# Editing a minibinder against CbbY, step by step

The target is the chromosomal protein CbbY from Ahrensiaceae.

Target sequence: MTLSAILFGSIGTLVETSEHQRAAFNRAFRDSGLDWNWDQNTYRELLSSSGGAQRITSYAKTRGEEVDANEVHRLKTQHFNSGMEIGGLKPRPGVLEIMRWAAKEGVKTAFVTSTSRDNIEITFKALGNTLTESDFNLVTNAAMTAAPKPAPDIYNLALEKLGISASEAVAVEDTATSLQSPLAAQIATVAFPGANSLGQNYGHAAAVVDRLSVEVITSILLSGDAAGADDRRVAAG

Starting binder sequence: VIDLTPEERLELREALLDIMREAYGGDVFLDDDDVKDAEWILDALANPGVDPDDLDALAPGRSFPEFQERFREFLERR

Backbone model:
Amino acid sequence: MTLSAILFGSIGTLVETSEHQRAAFNRAFRDSGLDWNWDQNTYRELLSSSGGAQRITSYAKTRGEEVDANEVHRLKTQHFNSGMEIGGLKPRPGVLEIMRWAAKEGVKTAFVTSTSRDNIEITFKALGNTLTESDFNLVTNAAMTAAPKPAPDIYNLALEKLGISASEAVAVEDTATSLQSPLAAQIATVAFPGANSLGQNYGHAAAVVDRLSVEVITSILLSGDAAGADDRRVAAG
Amino acid sequence: VIDLTPEERLELREALLDIMREAYGGDVFLDDDDVKDAEWILDALANPGVDPDDLDALAPGRSFPEFQERFREFLERR
């Protein structure tokens, strides 16, 4: 079966933003006079809970402290965005190689995200000329479907706009939660965990990798489609 | 309990995220945590017996009076 498209499913598949967010939290704590430091292990555990300001409130309670959680979160947001404006973000390992290979081979690429138009613009501005929005055949955003991830809707829309079937695509996602969306669209999916999503349950992914490669992407369609599509019997193993 | 359709929920969520962006200084990146906070606020406002003016008691430090007014206007035009 032919690979027609590679679908990058989130900002975190292109750039490592979660470590940037962790650094922004720790800077906001210092600016707020808090004696807090979220190292990676702490942050990974905290990411399993509620959102940003709620996370700050909950953490303060475990320490017997009271804080202005909205103000701390506002400071974190400002620090994160200042870091994005400084730029110097690099695509994650293998992303550029995949993009160049796909362009050379006539394989379409899409950035299938349910994030806001603003976030997309900020992300590509931070990447500068290393990877641009125009390098993709399709970029989606939150306004294009009513049901967000983990619903399959944004991936089904991407397949429709690209004019391909799910069996002709490979998706890449960076968290166990986001992985559910392309799987629900019946798209073979590579888990490409970011620094703060290591150790999550990726059991339904076709592969779990720390760098993208053409070999991984292409081998997934060969093994999956061949096993399910024809008279390749148990004995063929 | 206000039973929002997926389309209504998307409209309200995007409005709340826009208000958050303005409160945080305009053209800022809002991540999945901000979306989760927005969803939580929508759930709180949809509960029966919840006065939107009491949102500070439900979600301390996350009151957005501008959004509470938009939510009332949305309910009126439904």

Every structure here is modeled, so read each effect on binding as a prediction, not a measurement.

## Step 1: Tyr24 to Arg

The starting design is our first reference. Change Tyr24, in the binder's first helix, to Arg. The tyrosine rests against target His73 and Thr77.

The variant is predicted to associate far less readily than the reference and is set aside. It has no reliable bound pose. A plausible reason is that arginine replaces an aromatic ring with a positive charge, beside a target helix that already carries Arg74 and Lys76.

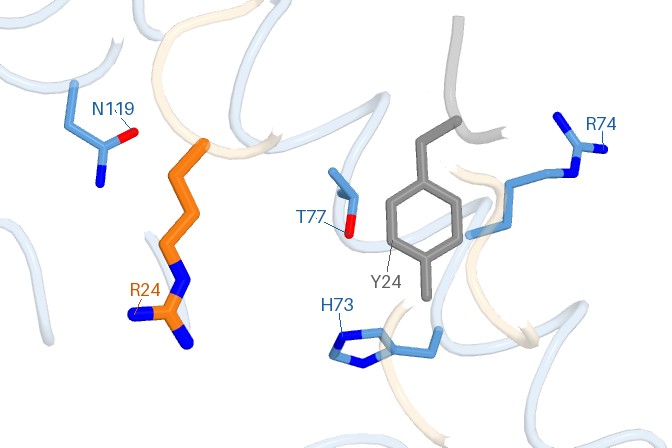
Tyr24 to Arg laid onto the reference pose, with the old side chain gray, the new one orange, and target His73, Arg74, Thr77 and Asn119 blue. Each close-up shows one of several predicted models, with close polar atoms joined by dashes; some don't hold up in repeat predictions, and the text doesn't count them.

## Step 2: Asp27 to Phe and Asp37 to Leu

Asp27, in the binder's loop after helix 1, lies near the like charge of target Asp118. Binder Asp37, in helix 2, only grazes target Gly51 and Gly52.

The variant shows poorer predicted binding, so both aspartates stay. Its placement is uncertain. Any relief from charge repulsion may be outweighed by putting hydrophobic groups in polar surroundings.

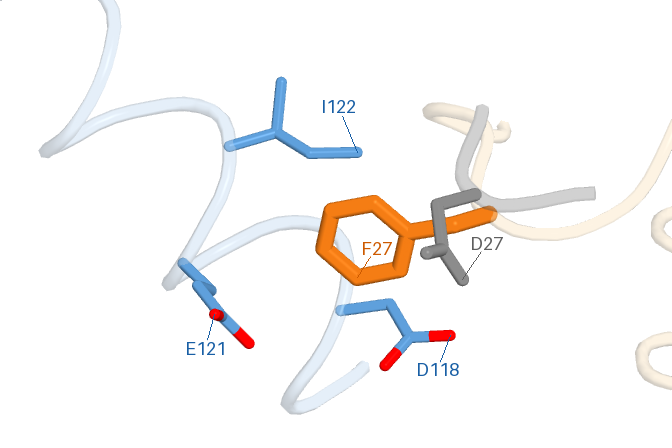
Asp27 to Phe, with target Asp118, Glu121 and Ile122.

## Step 3: Phe29 to Leu

In the same binder loop, Phe29 nestles against target Ile11, Phe80, Asn119 and Ile122, while its backbone hydrogen-bonds to target Asn81.

With this edit, predicted binding improves, and the variant becomes the reference. Leu29 keeps the backbone bond and lies against target Asp118, Glu121 and Ile122. The binder shifts: its Leu30 backbone bonds to target Asp118, its Asp31 meets target Phe80, and its Asp32 bonds to target Thr115. In exchange, binder Arg21, Tyr24 and Val28 lose contact with target Ser116, His73 and Asn81, respectively. The smaller, still hydrophobic side chain probably lets the loop settle more comfortably.

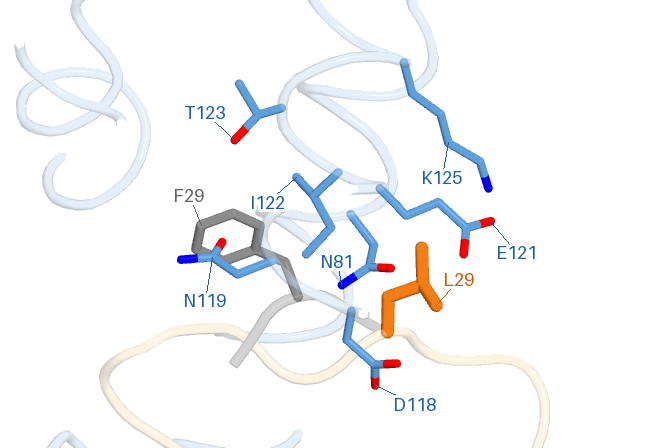
Phe29 to Leu, with target Asn81, Asp118, Asn119, Glu121 and Ile122.

## Step 4: Leu10 to Ile and Tyr24 to Arg

Both positions belong to binder helix 1. Leu10 touches target Ala143, Thr145 and Ala146, while Tyr24 now leans on target Arg74 and Thr77.

The pair is a large loss for predicted binding and is dropped. No dependable pose emerges. Arg24 is the likely cause, given step 1, and could mask any effect of the isoleucine.

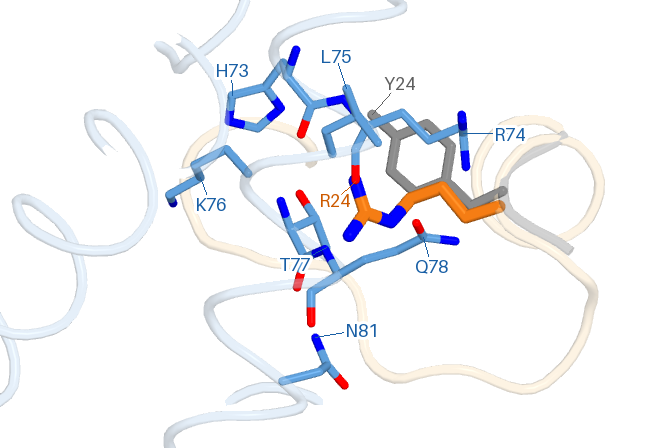
Tyr24 to Arg overlaid on the reference pose, near target His73, Arg74, Thr77 and Gln78.

## Step 5: Tyr24 to Arg and Leu29 to Asn

Binder Tyr24 contacts target Arg74 and Thr77. In the binder's loop, Leu29 touches target Asp118, Glu121 and Ile122, and its backbone bonds to target Asn81.

The computed verdict is a severely impaired binder, and the reference stands. The complex cannot be modeled with confidence. Polar asparagine may suit target Ile122 poorly, but Arg24 alone could account for the result.

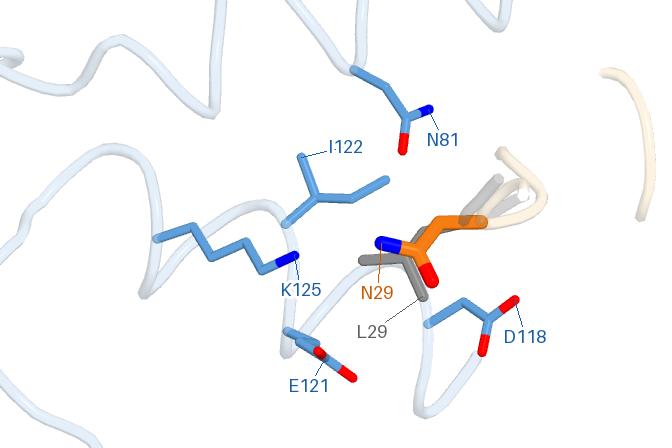
Leu29 to Asn laid onto the reference pose, with target Asn81, Asp118, Glu121, Ile122 and Lys125.

## Step 6: Tyr24 to Arg and Leu55 to Asp

Binder Tyr24 sits against target Arg74 and Thr77, whereas Leu55, in a later binder loop, has no lasting contact with the target.

In short, the prediction is much worse, and neither edit is kept. The binder finds no clear placement, which again probably reflects the change at position 24.

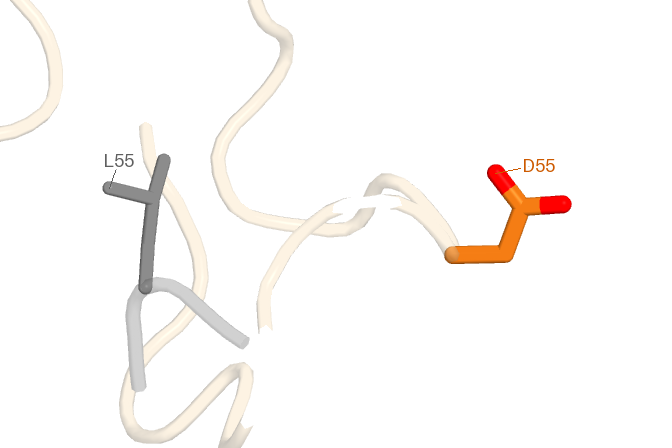
Leu55 to Asp overlaid on the reference pose, with no target residue near enough to draw.

## Step 7: Leu30 to Met and Lys36 to Arg

Binder loop residue Leu30 hydrogen-bonds through its backbone to target Asp118. Lys36, in binder helix 2, just brushes target Ser50 and Gly51.

This variant is expected to associate less readily than the reference, which stays. Arg36 remains peripheral, while the Met30 backbone bonds to target Asn119. The pose moves, bringing binder Arg21 new contacts with target Ser116, Asp118 and Asn119. However, binder Leu29 leaves target Asp118 and Glu121, and binder Asp31 leaves target Phe80. These conservative edits seem to undo part of the rearrangement from step 3.

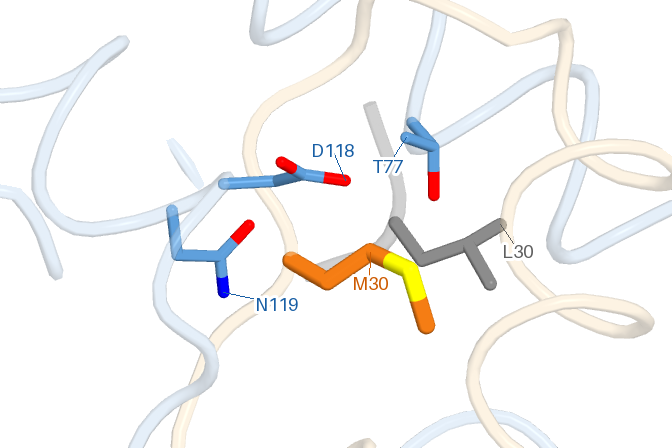
Leu30 to Met, with target Thr77, Asp118 and Asn119.

## Step 8: Pro6 to Lys and Asp31 to Tyr

Pro6, early in binder helix 1, scarcely reaches target Ala146. Binder loop residue Asp31 forms a salt bridge with target Lys76 and touches target Phe80.

The variant shows far poorer predicted binding and is discarded. Its pose is unresolved. The likelier cause is Tyr31, which is bulky and cannot form the salt bridge, though the edits are not separated.

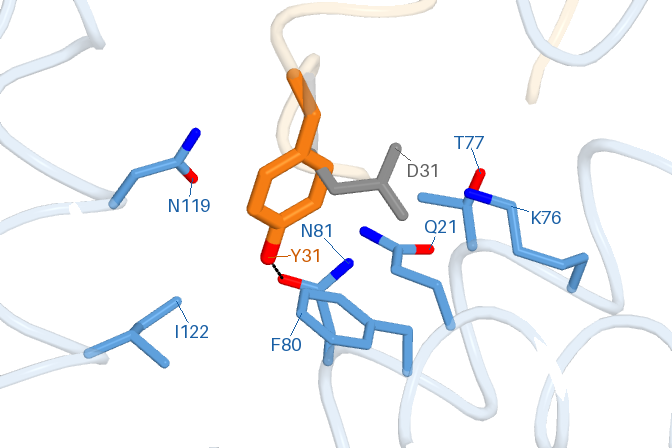
Asp31 to Tyr, with target Lys76, Thr77, Phe80 and Asn81.

## Step 9: Arg21 to Tyr and Asp32 to Gln

Arg21, in binder helix 1, makes a salt bridge with target Asp118. Asp32, in binder helix 2, hydrogen-bonds to target Thr115 and Asn119.

Here predicted binding suffers badly, so the reference holds. No trustworthy pose is available. Tyrosine gives up the charge pair, and the longer glutamine may misalign the hydrogen bonds; either could be responsible.

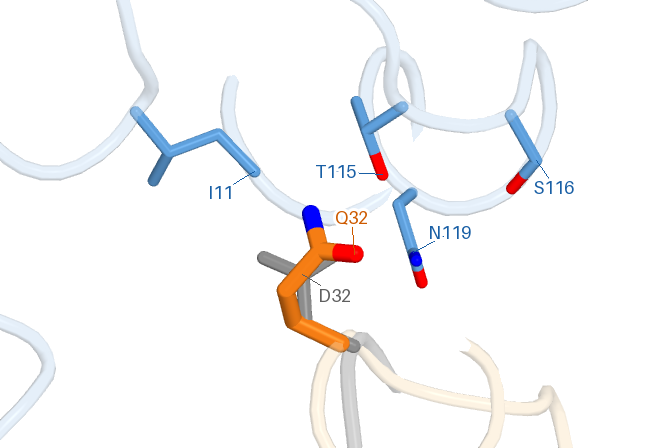
Asp32 to Gln, with target Ile11, Thr115, Ser116 and Asn119.

## Step 10: Asp33 to Ser and Asp37 to Asn

In binder helix 2, Asp33 lies against target Gly51 and Gly52 and forms salt bridges with target Arg55 and Lys76. Binder Asp37 now covers target Gly51 through Ala53 and hydrogen-bonds to the backbone of target Gly52, Ala53 and Gln54.

These edits are a heavy loss for predicted binding and are not retained. The variant lacks a reliable pose. Both replacements are polar but neutral, suggesting that this patch needs negative charge at one or both positions.

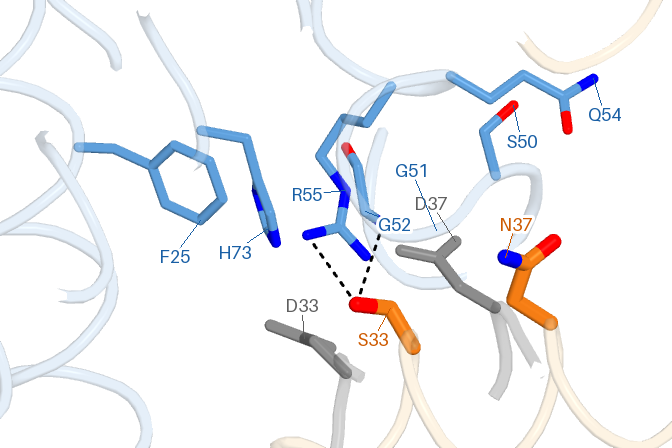
Asp33 to Ser and Asp37 to Asn, with target Gly51, Gly52, Gln54 and Arg55.

## Step 11: Tyr24 to Arg

Now make this edit alone on the Leu29 reference, where binder Tyr24 rests on target Arg74 and Thr77.

The predicted verdict is a greatly impaired binder, so tyrosine stays. Again no clear pose forms, plausibly through lost ring packing and repulsion from target Arg74. This edit alone suffices to explain steps 4 through 6, which therefore say little about its companions.

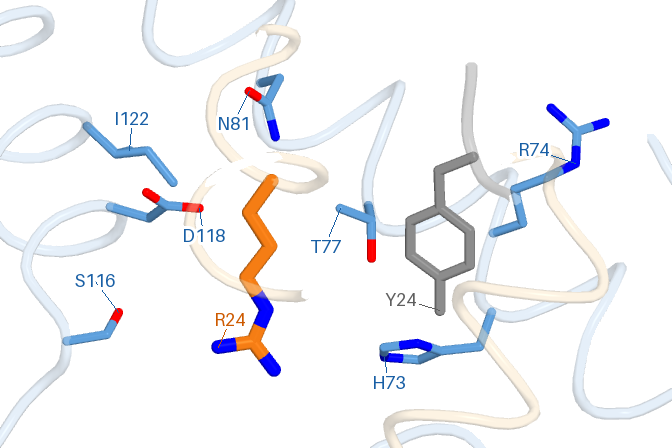
Tyr24 to Arg laid onto the reference pose, with target His73, Arg74, Thr77 and Asn81.

## Step 12: Asp31 to His and Asp33 to Tyr

Where the binder's loop joins helix 2, both aspartates pair with target Lys76. Asp31 also touches target Phe80, and Asp33 engages target Gly51, Gly52 and Arg55.

Put briefly, predicted binding is far worse, and the edits are rejected. The modeled placement is unreliable. Large, mostly uncharged rings probably crowd the site and deprive the target's positive charges of partners.

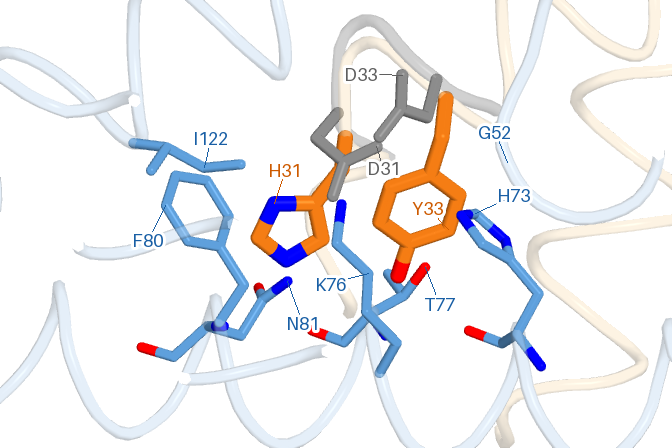
Asp31 to His and Asp33 to Tyr overlaid on the reference pose, with target Gly52, His73, Lys76 and Phe80.

## Step 13: Leu30 to His

This edit returns to the binder loop, where the Leu30 backbone bonds to target Asp118.

The variant is predicted to associate much less readily than the reference, so leucine remains. No convincing pose results. The contacts do not explain this, since histidine offers the same backbone. Leucine may instead help hold the loop in shape.

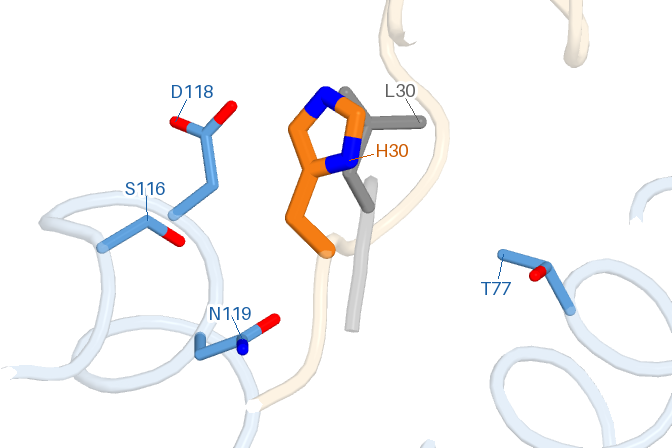
Leu30 to His, with target Thr77, Ser116, Asp118 and Asn119.

## Step 14: Asp33 to Leu and Asp37 to Met

From binder helix 2, Asp33 pairs with target Arg55 and Lys76, and Asp37 bonds to the target backbone from Gly52 through Gln54.

The variant shows much poorer computed binding and is left behind. Its position on the target is uncertain. Hydrophobic side chains cannot replace these salt bridges and are poor partners for backbone NH groups, which likely explains the loss.

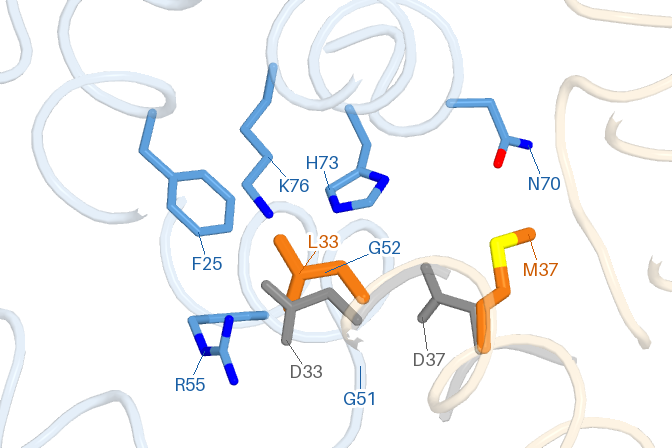
Asp33 to Leu and Asp37 to Met laid onto the reference pose, with target Gly51, Gly52, Arg55 and Lys76.

## Step 15: Leu30 to Met and Trp40 to Leu

Binder Leu30 supplies the loop's backbone bond to target Asp118. Trp40, in binder helix 2, both lies against target Gln54 and hydrogen-bonds to it.

With this pair, predicted binding suffers, and the reference is unchanged. There is no dependable pose to inspect. Leucine lacks tryptophan's broad ring and hydrogen-bond donor, but Met30, also present in step 7, may contribute.

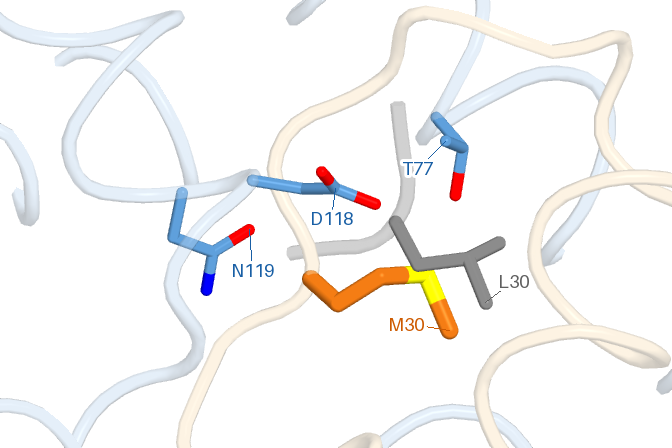
Leu30 to Met, beside target Thr77, Asp118 and Asn119.

## Step 16: Leu10 to Ile and Leu55 to Asp

Leu10, in binder helix 1, contacts target Ala143, Thr145 and Ala146. Binder loop residue Leu55 makes no consistent contact.

The pair is a gain for predicted binding, and both edits enter the reference. Ile10 keeps the same partners, and Asp55 still has none. Elsewhere, binder Ser63 gains a hydrogen bond to target Asn70, while binder Asp32 loses its bond to target Asn119. These contacts do not clearly explain the gain or show which edit produces it. Both edits previously appeared alongside Arg24, showing why the companions of a damaging edit deserve another try.

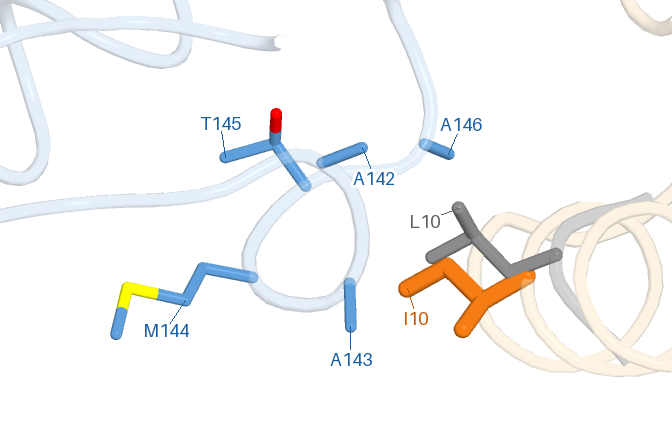
Leu10 to Ile, with target Ala142 through Ala146.

## Step 17: Ile10 to Leu and Leu29 to Glu

In helix 1, binder Ile10 touches target Ala143, Thr145 and Ala146. In the loop, binder Leu29 lies against target Asp118, Glu121 and Ile122.

The modeled verdict is an impaired binder, so neither edit carries forward. Leu10 reaches only target Ala143, and binder Arg9 loses target Ala146. Glu29 retains the backbone bond to target Asn81 and contact with target Asp118 and Ile122, but places negative charge near target Glu121. Repulsion is a likely cost, although the reversal at position 10 may matter too.

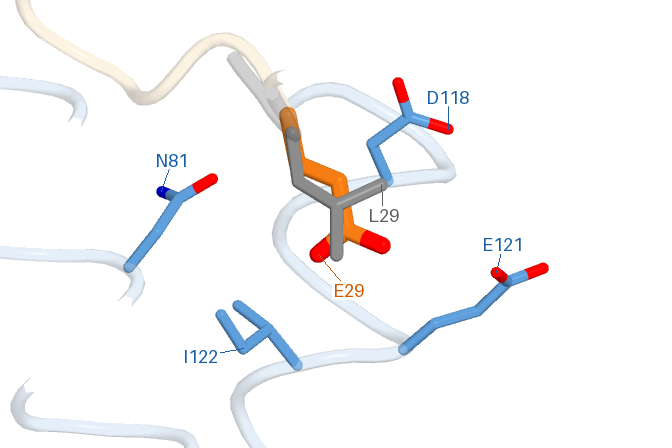
Leu29 to Glu, with target Asn81, Asp118, Glu121 and Ile122.

## Step 18: Glu39 to Asp and Pro60 to Leu

Glu39, in binder helix 2, only skims target Ala146 and Pro148. Pro60, in binder helix 3, has similarly faint contact with target Gln54 and Asn70.

In sum, predicted binding is far better, and this variant becomes the reference. Asp39 merely grazes target Pro148, but Leu60 settles against target Ala53 and Asn70. Binder Tyr24 gains a hydrogen bond to target Asn70 as binder Ser63 loses its own, and binder Lys36 and Asp56 now meet target Ser50 and Thr57, respectively. Leucine plausibly fills space that proline leaves open, though neither edit is tested alone.

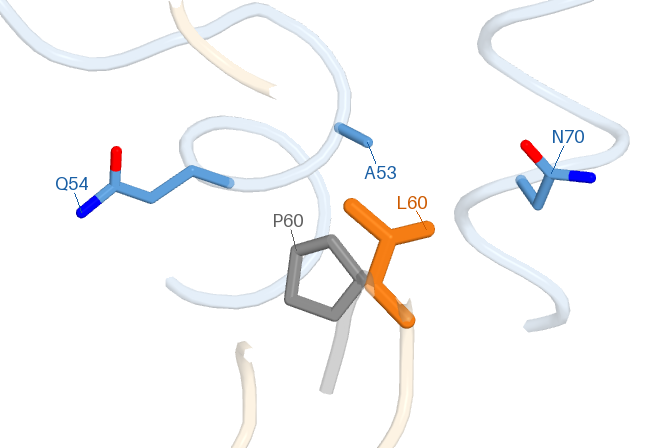
Pro60 to Leu, with target Ala53, Gln54 and Asn70.

## What this target wants from a binder

The design from step 18 is the best overall, with far better predicted binding than the start. It carries Leu10 to Ile, Phe29 to Leu, Glu39 to Asp, Leu55 to Asp and Pro60 to Leu.

Final binder sequence: VIDLTPEERIELREALLDIMREAYGGDVLLDDDDVKDADWILDALANPGVDPDDDDALALGRSFPEFQERFREFLERR

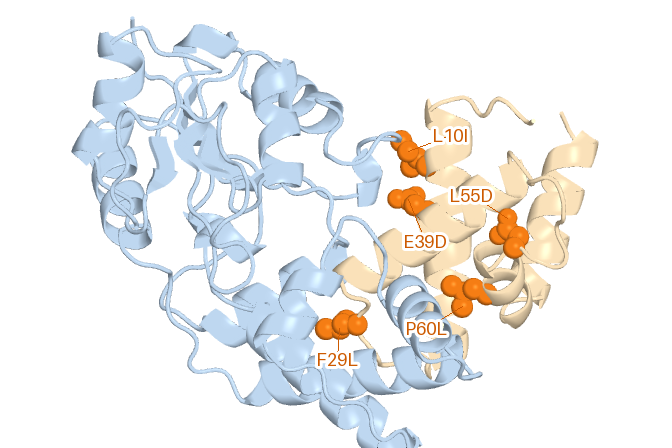
The whole final complex, with the target pale blue, the binder pale orange, and side chains that differ from the start as orange spheres.

The predictions favor an acidic center on the binder: Asp31 and Asp33 for target Lys76, Asp33 also for target Arg55, Asp32 for target Thr115, and Asp37 for the target backbone at Gly52 through Gln54. They also favor keeping binder Arg21 opposite target Asp118 and binder Trp40 against target Gln54. All of this evidence comes from paired edits.

Single edits support the binder's aromatic Tyr24 against target Arg74 and Thr77, its compact, hydrophobic Leu29 near target Ile122, and its neighboring Leu30. At the edges, the favored designs place aliphatic binder residues on small target side chains, Ile10 on target Ala143 and Ala146 and Leu60 on target Ala53, though each arrives with a second edit.

The predictions argue most directly against arginine at binder position 24 and histidine at 30. With less certainty about individual edits, they also discourage negative charge at 29, methionine at 30, and neutral replacements for the central aspartates.